The target is an anti-sigma factor antagonist from Pseudonocardia.

Target sequence: MDGTDSAHLGVGFSSPRSGLTVLTVRGEVDTLTAPRLETALDELLDLAPDGDGRDLAVDLEGVTFLASSGLGVLIHTARRAARDGRRLFVVATNRAVLRPLEVTGSAQLFTVLPDQAGIPGA

Starting binder: SFADWSEEQLEEFVRSLLRKFARRYRALKRQEDDAEAAAEAAELLEMLRGLFDGFGLDPRRYEDFVREIQ

The two are predicted to dock like this:
Amino acid sequence: MDGTDSAHLGVGFSSPRSGLTVLTVRGEVDTLTAPRLETALDELLDLAPDGDGRDLAVDLEGVTFLASSGLGVLIHTARRAARDGRRLFVVATNRAVLRPLEVTGSAQLFTVLPDQAGIPGA
Amino acid sequence: SFADWSEEQLEEFVRSLLRKFARRYRALKRQEDDAEAAAEAAELLEMLRGLFDGFGLDPRRYEDFVREIQ
Repeated sequence: MDGTDSAHLGVGFSSPRSGLTVLTVRGEVDTLTAPRLETALDELLDLAPDGDGRDLAVDLEGVTFLASSGLGVLIHTARRAARDGRRLFVVATNRAVLRPLEVTGSAQLFTVLPDQAGIPGA
Repeated sequence: SFADWSEEQLEEFVRSLLRKFARRYRALKRQEDDAEAAAEAAELLEMLRGLFDGFGLDPRRYEDFVREIQ
């Protein structure tokens, strides 16, 4: 069923300010849904391909579970962005996201913010 | 930030993470009759696999590490 979304993960793009696009994620990120998250992050990477060079932002406040597959996707995305000198900002205050980052020591791989207001403006 | 890391800095970071995982994993395994500790130990291995996948590291390195900390 190509194009049938997993019922337990929702993704969307928003633009809280001119020049800033944020990927918003809700639900569970697990082995079944991690490919959808990866696709959405790839689209985010591509939004300004011809020289904008803007940093990336993903809002995970709506994520209720983050499995190892989702963590891997986030790390892979951050590395791809870094090749272009772009940072990945992660908006999260919930334990479902912060605890896996803290337990694995991977929080230092991202810039983790409590809300979108802290993302440097374009 | 990843943007500033050399290959050497990435490798140093990975080695530091592996040492931390080994210590935590062994501490949990010492509690063999504790179902919560066993579940947490299994979760750590799964999360480490995710880290290896995200970093693009050789899967054999993951397997070797898991064997080493047993």

Every structure and every effect on binding described here is a computed prediction, not a measurement.

Should F55Y be expected to leave binding intact, or change it? Change it, for the worse. In the parent, the best design so far, F55 of helix 2 lies against target I75, R79 and L109 and makes a backbone hydrogen bond to R79. With tyrosine, the binder cannot be placed reliably, perhaps because the added hydroxyl suits this largely greasy patch poorly.

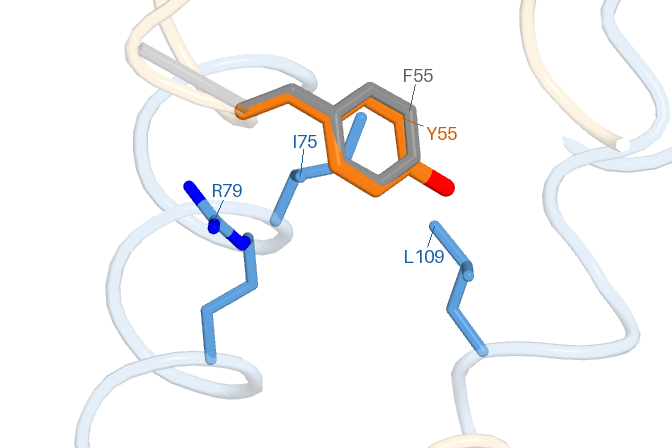
F55Y beside target I75, R79 and L109, with the old side chain gray, the new one orange and target residues blue. In every panel, a dashed line is a polar contact in that particular model; the text counts only contacts that most of the models share.

Gain, loss or no change from M47F/F55Y? A large predicted loss. The parent's M47, in helix 2, contacts target A67, S68, L71 and T104, while the mutant has no dependable placement. It fares worse than F55Y alone, but that does not show what M47F would do by itself.

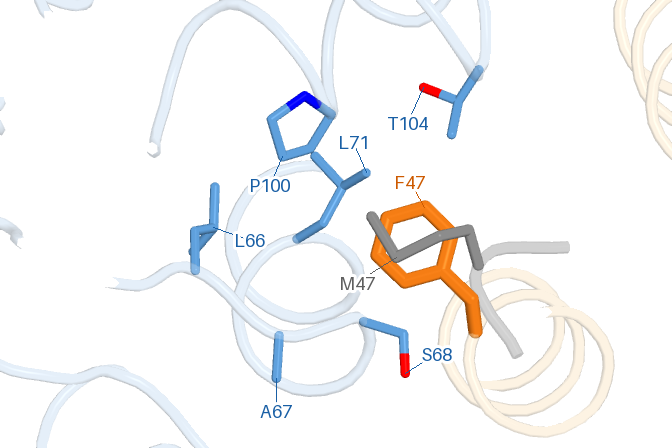
M47F beside target L66, A67, S68, L71, P100 and T104.

Is R49P positive, negative or null for affinity? Strongly positive, by prediction, and this mutant becomes the parent. R49 in helix 2 has no steady target contact, and proline only grazes target S68. Elsewhere, binder M47 and G50 gain backbone hydrogen bonds to S68 and binder L44 meets target V103, though binder L51 leaves target I75. Proline often bends a helix, so it may help by reseating its neighbors.

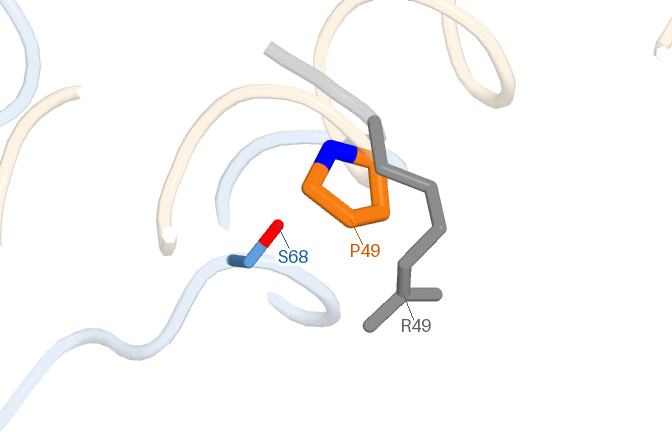
R49P beside target S68.

Does the L17F mutant hold the target more tightly? Seemingly not; its predicted grip loosens sharply. L17 in helix 1 brushes target T104, G105 and S106. Phenylalanine presses on the latter two, but binder M47 and G50 lose their hydrogen bonds to target S68, and binder F55 loses its packing against target R79. The larger ring may lever helix 2 out of position.

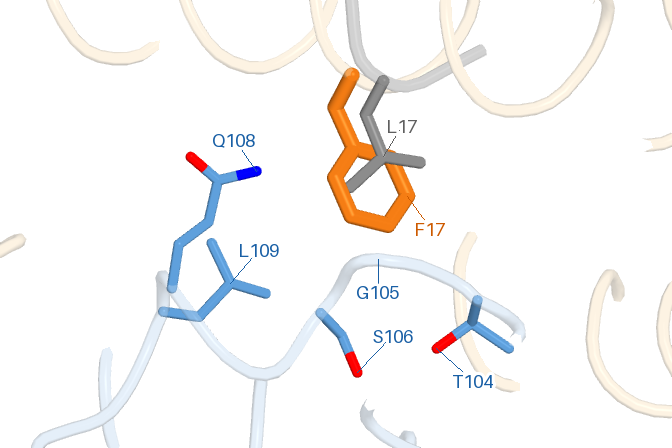
L17F beside target T104, G105, S106, Q108 and L109.

Should F13L leave binding intact, or change it? Leave it about intact, the prediction says, and the parent stays. F13 in helix 1 rests against target Q108 and L109, whereas leucine keeps only Q108. The ring's contact with L109 therefore looks dispensable.

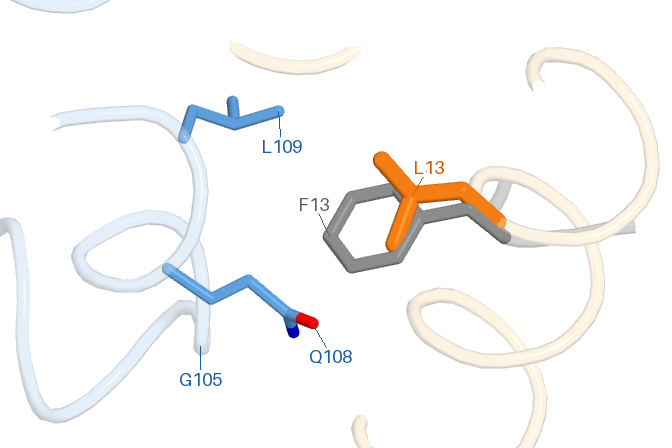
F13L beside target G105, Q108 and L109.

Gain, loss or no change from L51N? A large computed loss. L51 in helix 2 sits against target L71 and T104, and with asparagine no trustworthy complex emerges. A polar amide is probably a poor substitute for leucine on this hydrophobic surface.

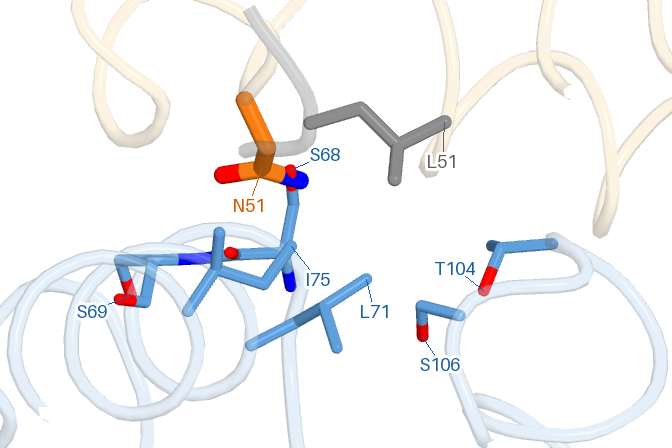
L51N, overlaid on the parent's pose, near target S68, L71, I75 and T104.

How does G50L rate for affinity: positive, negative or null? Strongly negative, as modelled. G50 in helix 2 makes a backbone hydrogen bond to target S68, and the mutant's position is left uncertain. Glycine likely allows a close approach that a leucine side chain would block.

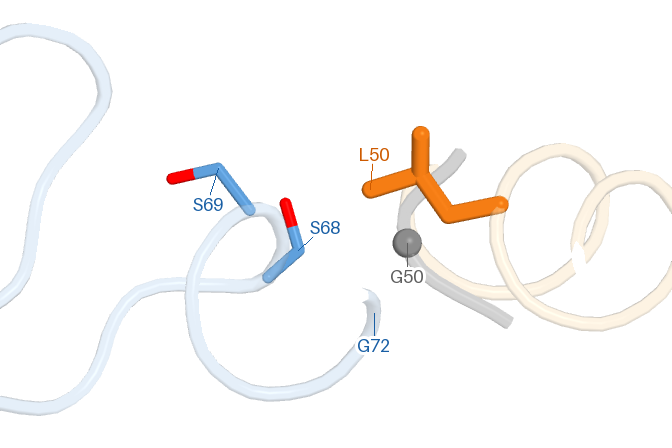
G50L beside target S68, S69 and G72.

Does F13V/G54Q tighten the binder's hold? Seemingly not; the predicted hold is far weaker. In the parent, F13 contacts target Q108 and L109, and G54 in helix 2 makes a backbone hydrogen bond to target R79. The mutant settles into no reliable arrangement, and this pair alone cannot show which swap is responsible.

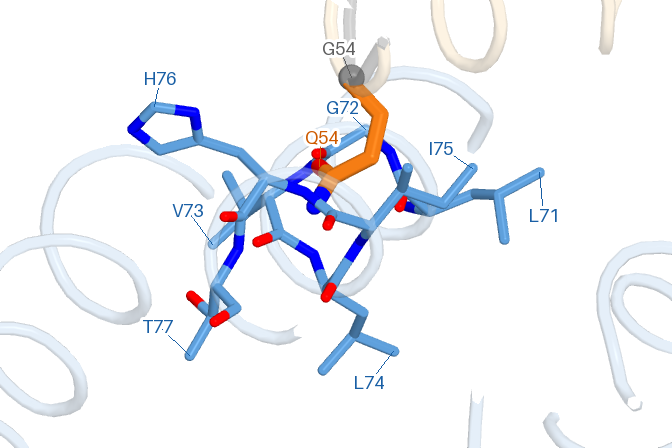
G54Q, overlaid on the parent's pose, near target L71, G72, I75 and H76.

Is F13Y/L51E expected to preserve binding, or change it? Change it, much for the worse. The parent's F13 meets target Q108 and L109, and its L51 meets target L71 and T104, but the mutant cannot be positioned with confidence. Burying a charge at position 51 would plausibly be costly, in line with L51N, though the tyrosine may contribute.

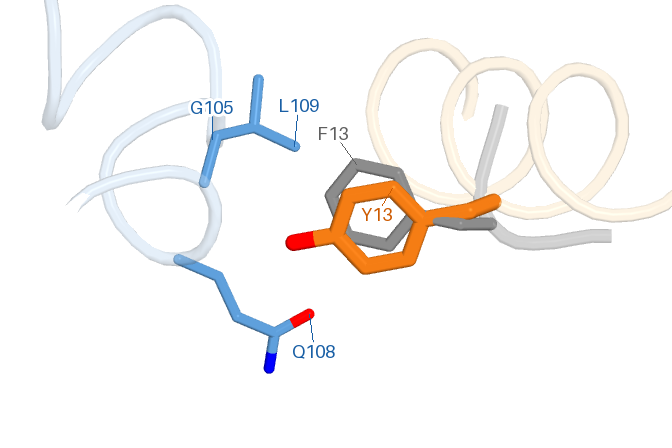
F13Y, overlaid on the parent's pose, near target G105, Q108 and L109.

Gain, loss or no change from F13E/F55V? A heavy loss is predicted. Glutamate merely skims target Q108, and valine keeps the backbone hydrogen bond to target R79 but gives up the ring's packing against I75, R79 and L109. Binder F2 also leaves target A82, and binder G54 loses its bond to R79. Shedding hydrophobic contact at both sites is a likely cause.

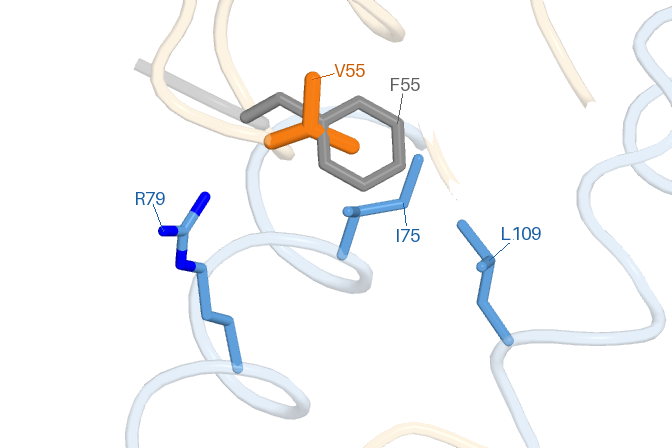
F55V beside target I75, R79 and L109.

Is G50L/G56E positive, negative or null for affinity? Strongly negative, by prediction. The parent's G50 bonds to target S68, and its loop residue G56 lightly touches target R79. The mutant has no credible placement. G50L alone already does comparable harm, so the effect of G56E remains unknown.

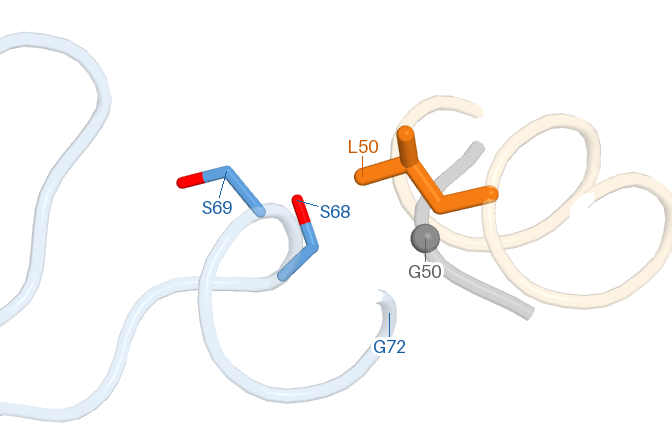
G50L beside target S68, S69 and G72.

Does the M47Y mutant hold on more tightly? Seemingly not; its modelled grip stays similar, and the swap is not kept. Tyrosine retains methionine's contacts with target A67, S68, L71, P100 and T104, adding V103 and a hydrogen bond to the backbone of target L66. The site evidently has room for a ring, but the contacts do not explain why the additions bring no gain.

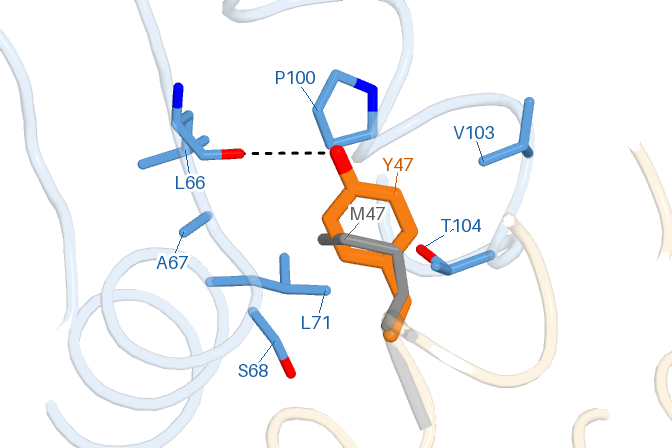
M47Y beside target L66, A67, S68, L71, P100, V103 and T104.

Should P49H/F55M leave binding intact, or change it? Change it, with a steep predicted decline. Histidine loses proline's light touch on target S68. Methionine keeps target I75 and the backbone bond to R79, but no longer nestles against R79 or L109. Binder W5 gains target L109, yet binder E46 and G50 lose their bonds to S68, and binder G54 its bond to R79. Either swap, or both, may unseat helix 2.

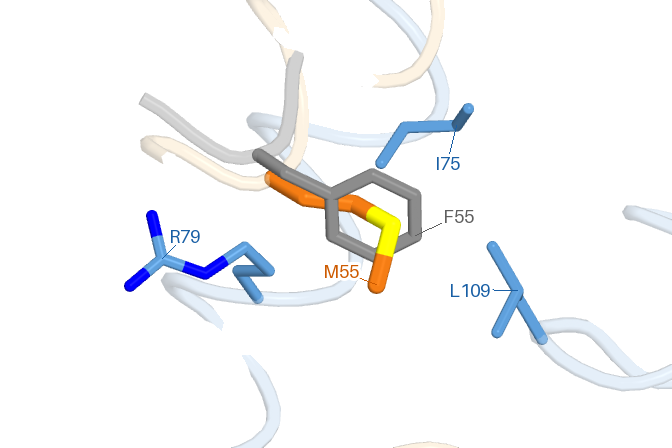
F55M beside target I75, R79 and L109.

Gain, loss or no change from G54Q alone? A large predicted loss. Where the parent's G54 bonds through its backbone to target R79, the mutant gives no dependable complex. This swap could thus account for the F13V/G54Q result, possibly because a side chain here crowds the target helix.

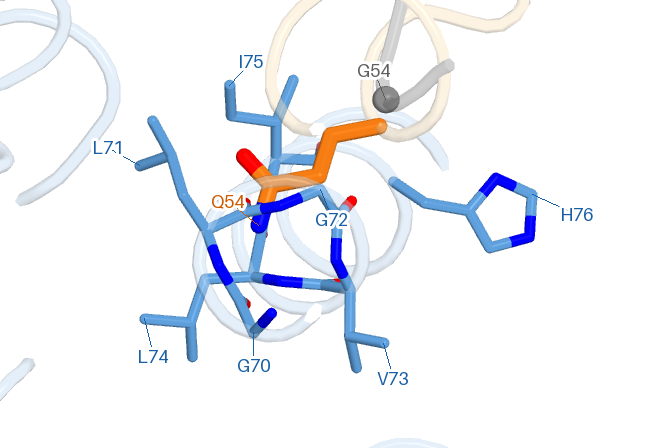
G54Q, overlaid on the parent's pose, near target L71, G72, I75 and H76.

How does L17H rate for affinity: positive, negative or null? Negative, as computed. In place of leucine's light contacts, histidine lies against target G105 and hydrogen bonds to the backbone of T104. Binder E43 gains target V103, but binder F55 loses its packing against target R79. As with L17F, a ring here seems to gain local contact at a cost elsewhere.

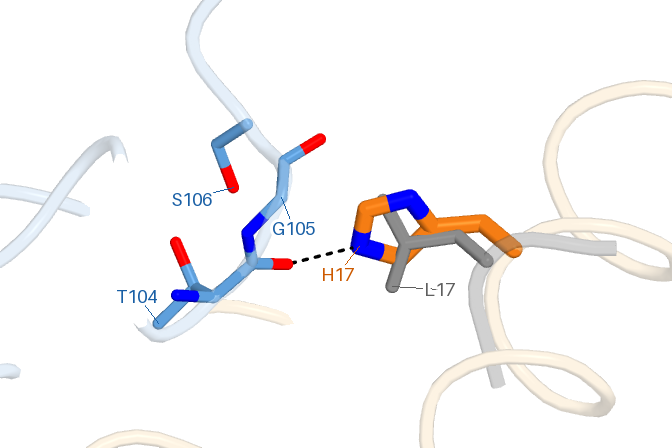
L17H beside target T104, G105 and S106.

Does the G54W mutant grip more tightly? Seemingly not; its predicted grip is far looser. Glycine's backbone bond to target R79 gives way to a complex too uncertain to read. Both a polar and an aromatic replacement fare badly, which suggests a lack of space.

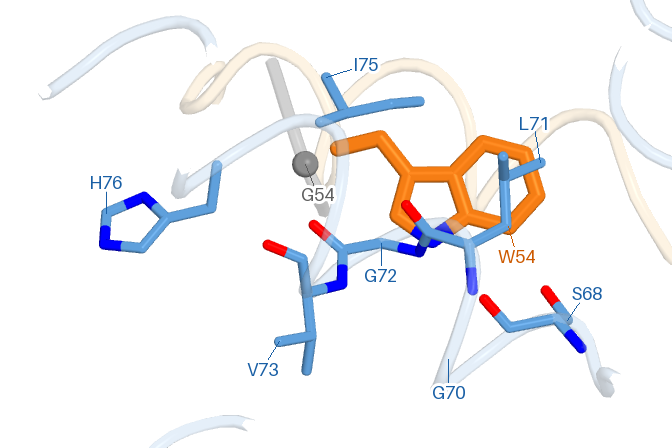
G54W, overlaid on the parent's pose, near target L71, G72, I75 and H76.

Should A3N be expected to leave binding intact, or change it? Leave it about intact, so the parent stays. A3, in the binder's opening loop, touches target G85. Asparagine keeps that contact and adds a hydrogen bond to the G85 backbone, which may be worth little in competition with water.

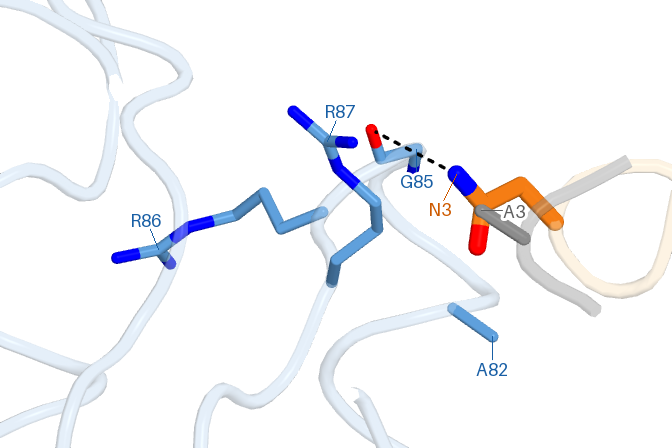
A3N beside target A82, G85, R86 and R87.

Gain, loss or no change from L10Q/M47F? A predicted gain, and this mutant becomes the parent. In helix 1, position 10 trades a faint contact with target R79 for one with A82. F47 keeps methionine's partners, target A67, S68, L71, P100 and T104, and the backbone bond to S68. Binder A3 gains target A82 and R87. A snugger ring or a shifted opening loop could explain the gain, but neither swap is tested alone. The earlier loss with M47F comes in a different setting, with F55Y and without R49P.

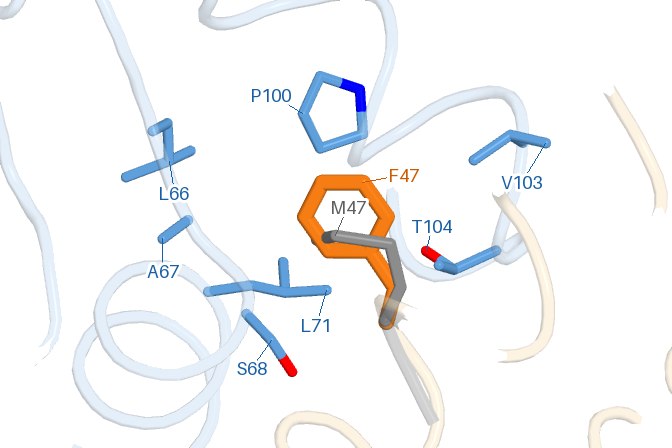
M47F beside target L66, A67, S68, L71, P100, V103 and T104.

The best design overall carries L10Q/M47F/R49P. It is predicted to bind far better than the starting binder, with a confidently modelled interface.

Final sequence: SFADWSEEQQEEFVRSLLRKFARRYRALKRQEDDAEAAAEAAELLEFLPGLFDGFGLDPRRYEDFVREIQ

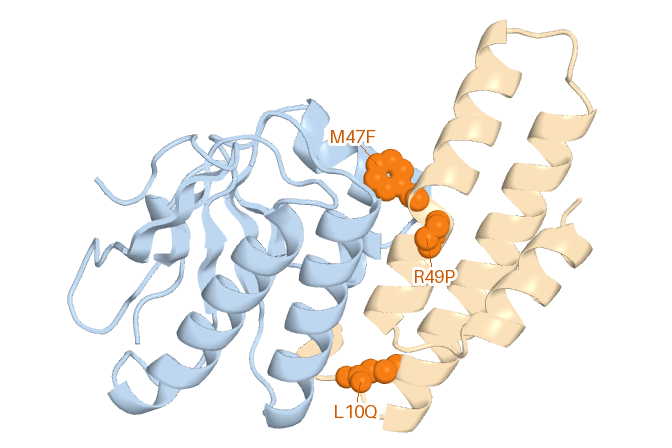
The final complex, with the target pale blue, the binder pale orange and the side chains of L10Q/M47F/R49P as orange spheres.

The predictions favor a binder whose helix 2 lies close along this target, with backbone hydrogen bonds from binder positions 46, 47 and 50 to target S68, and from 54 and 55 to target R79. That fit goes with proline at 49 and glycine at 50 and 54. Position 47 takes a large, mostly hydrophobic side chain, 51 favors leucine against target T104, and 55 favors phenylalanine against target I75, R79 and L109. In helix 1, leucine suits 17, and phenylalanine or leucine suits 13. Binder F2, L44 and E43, the last in a salt bridge with target R99, also line the interface but remain untested. The predictions argue against bulk at 50 or 54, polarity at 51, rings at 17 and a hydroxyl on the ring at 55.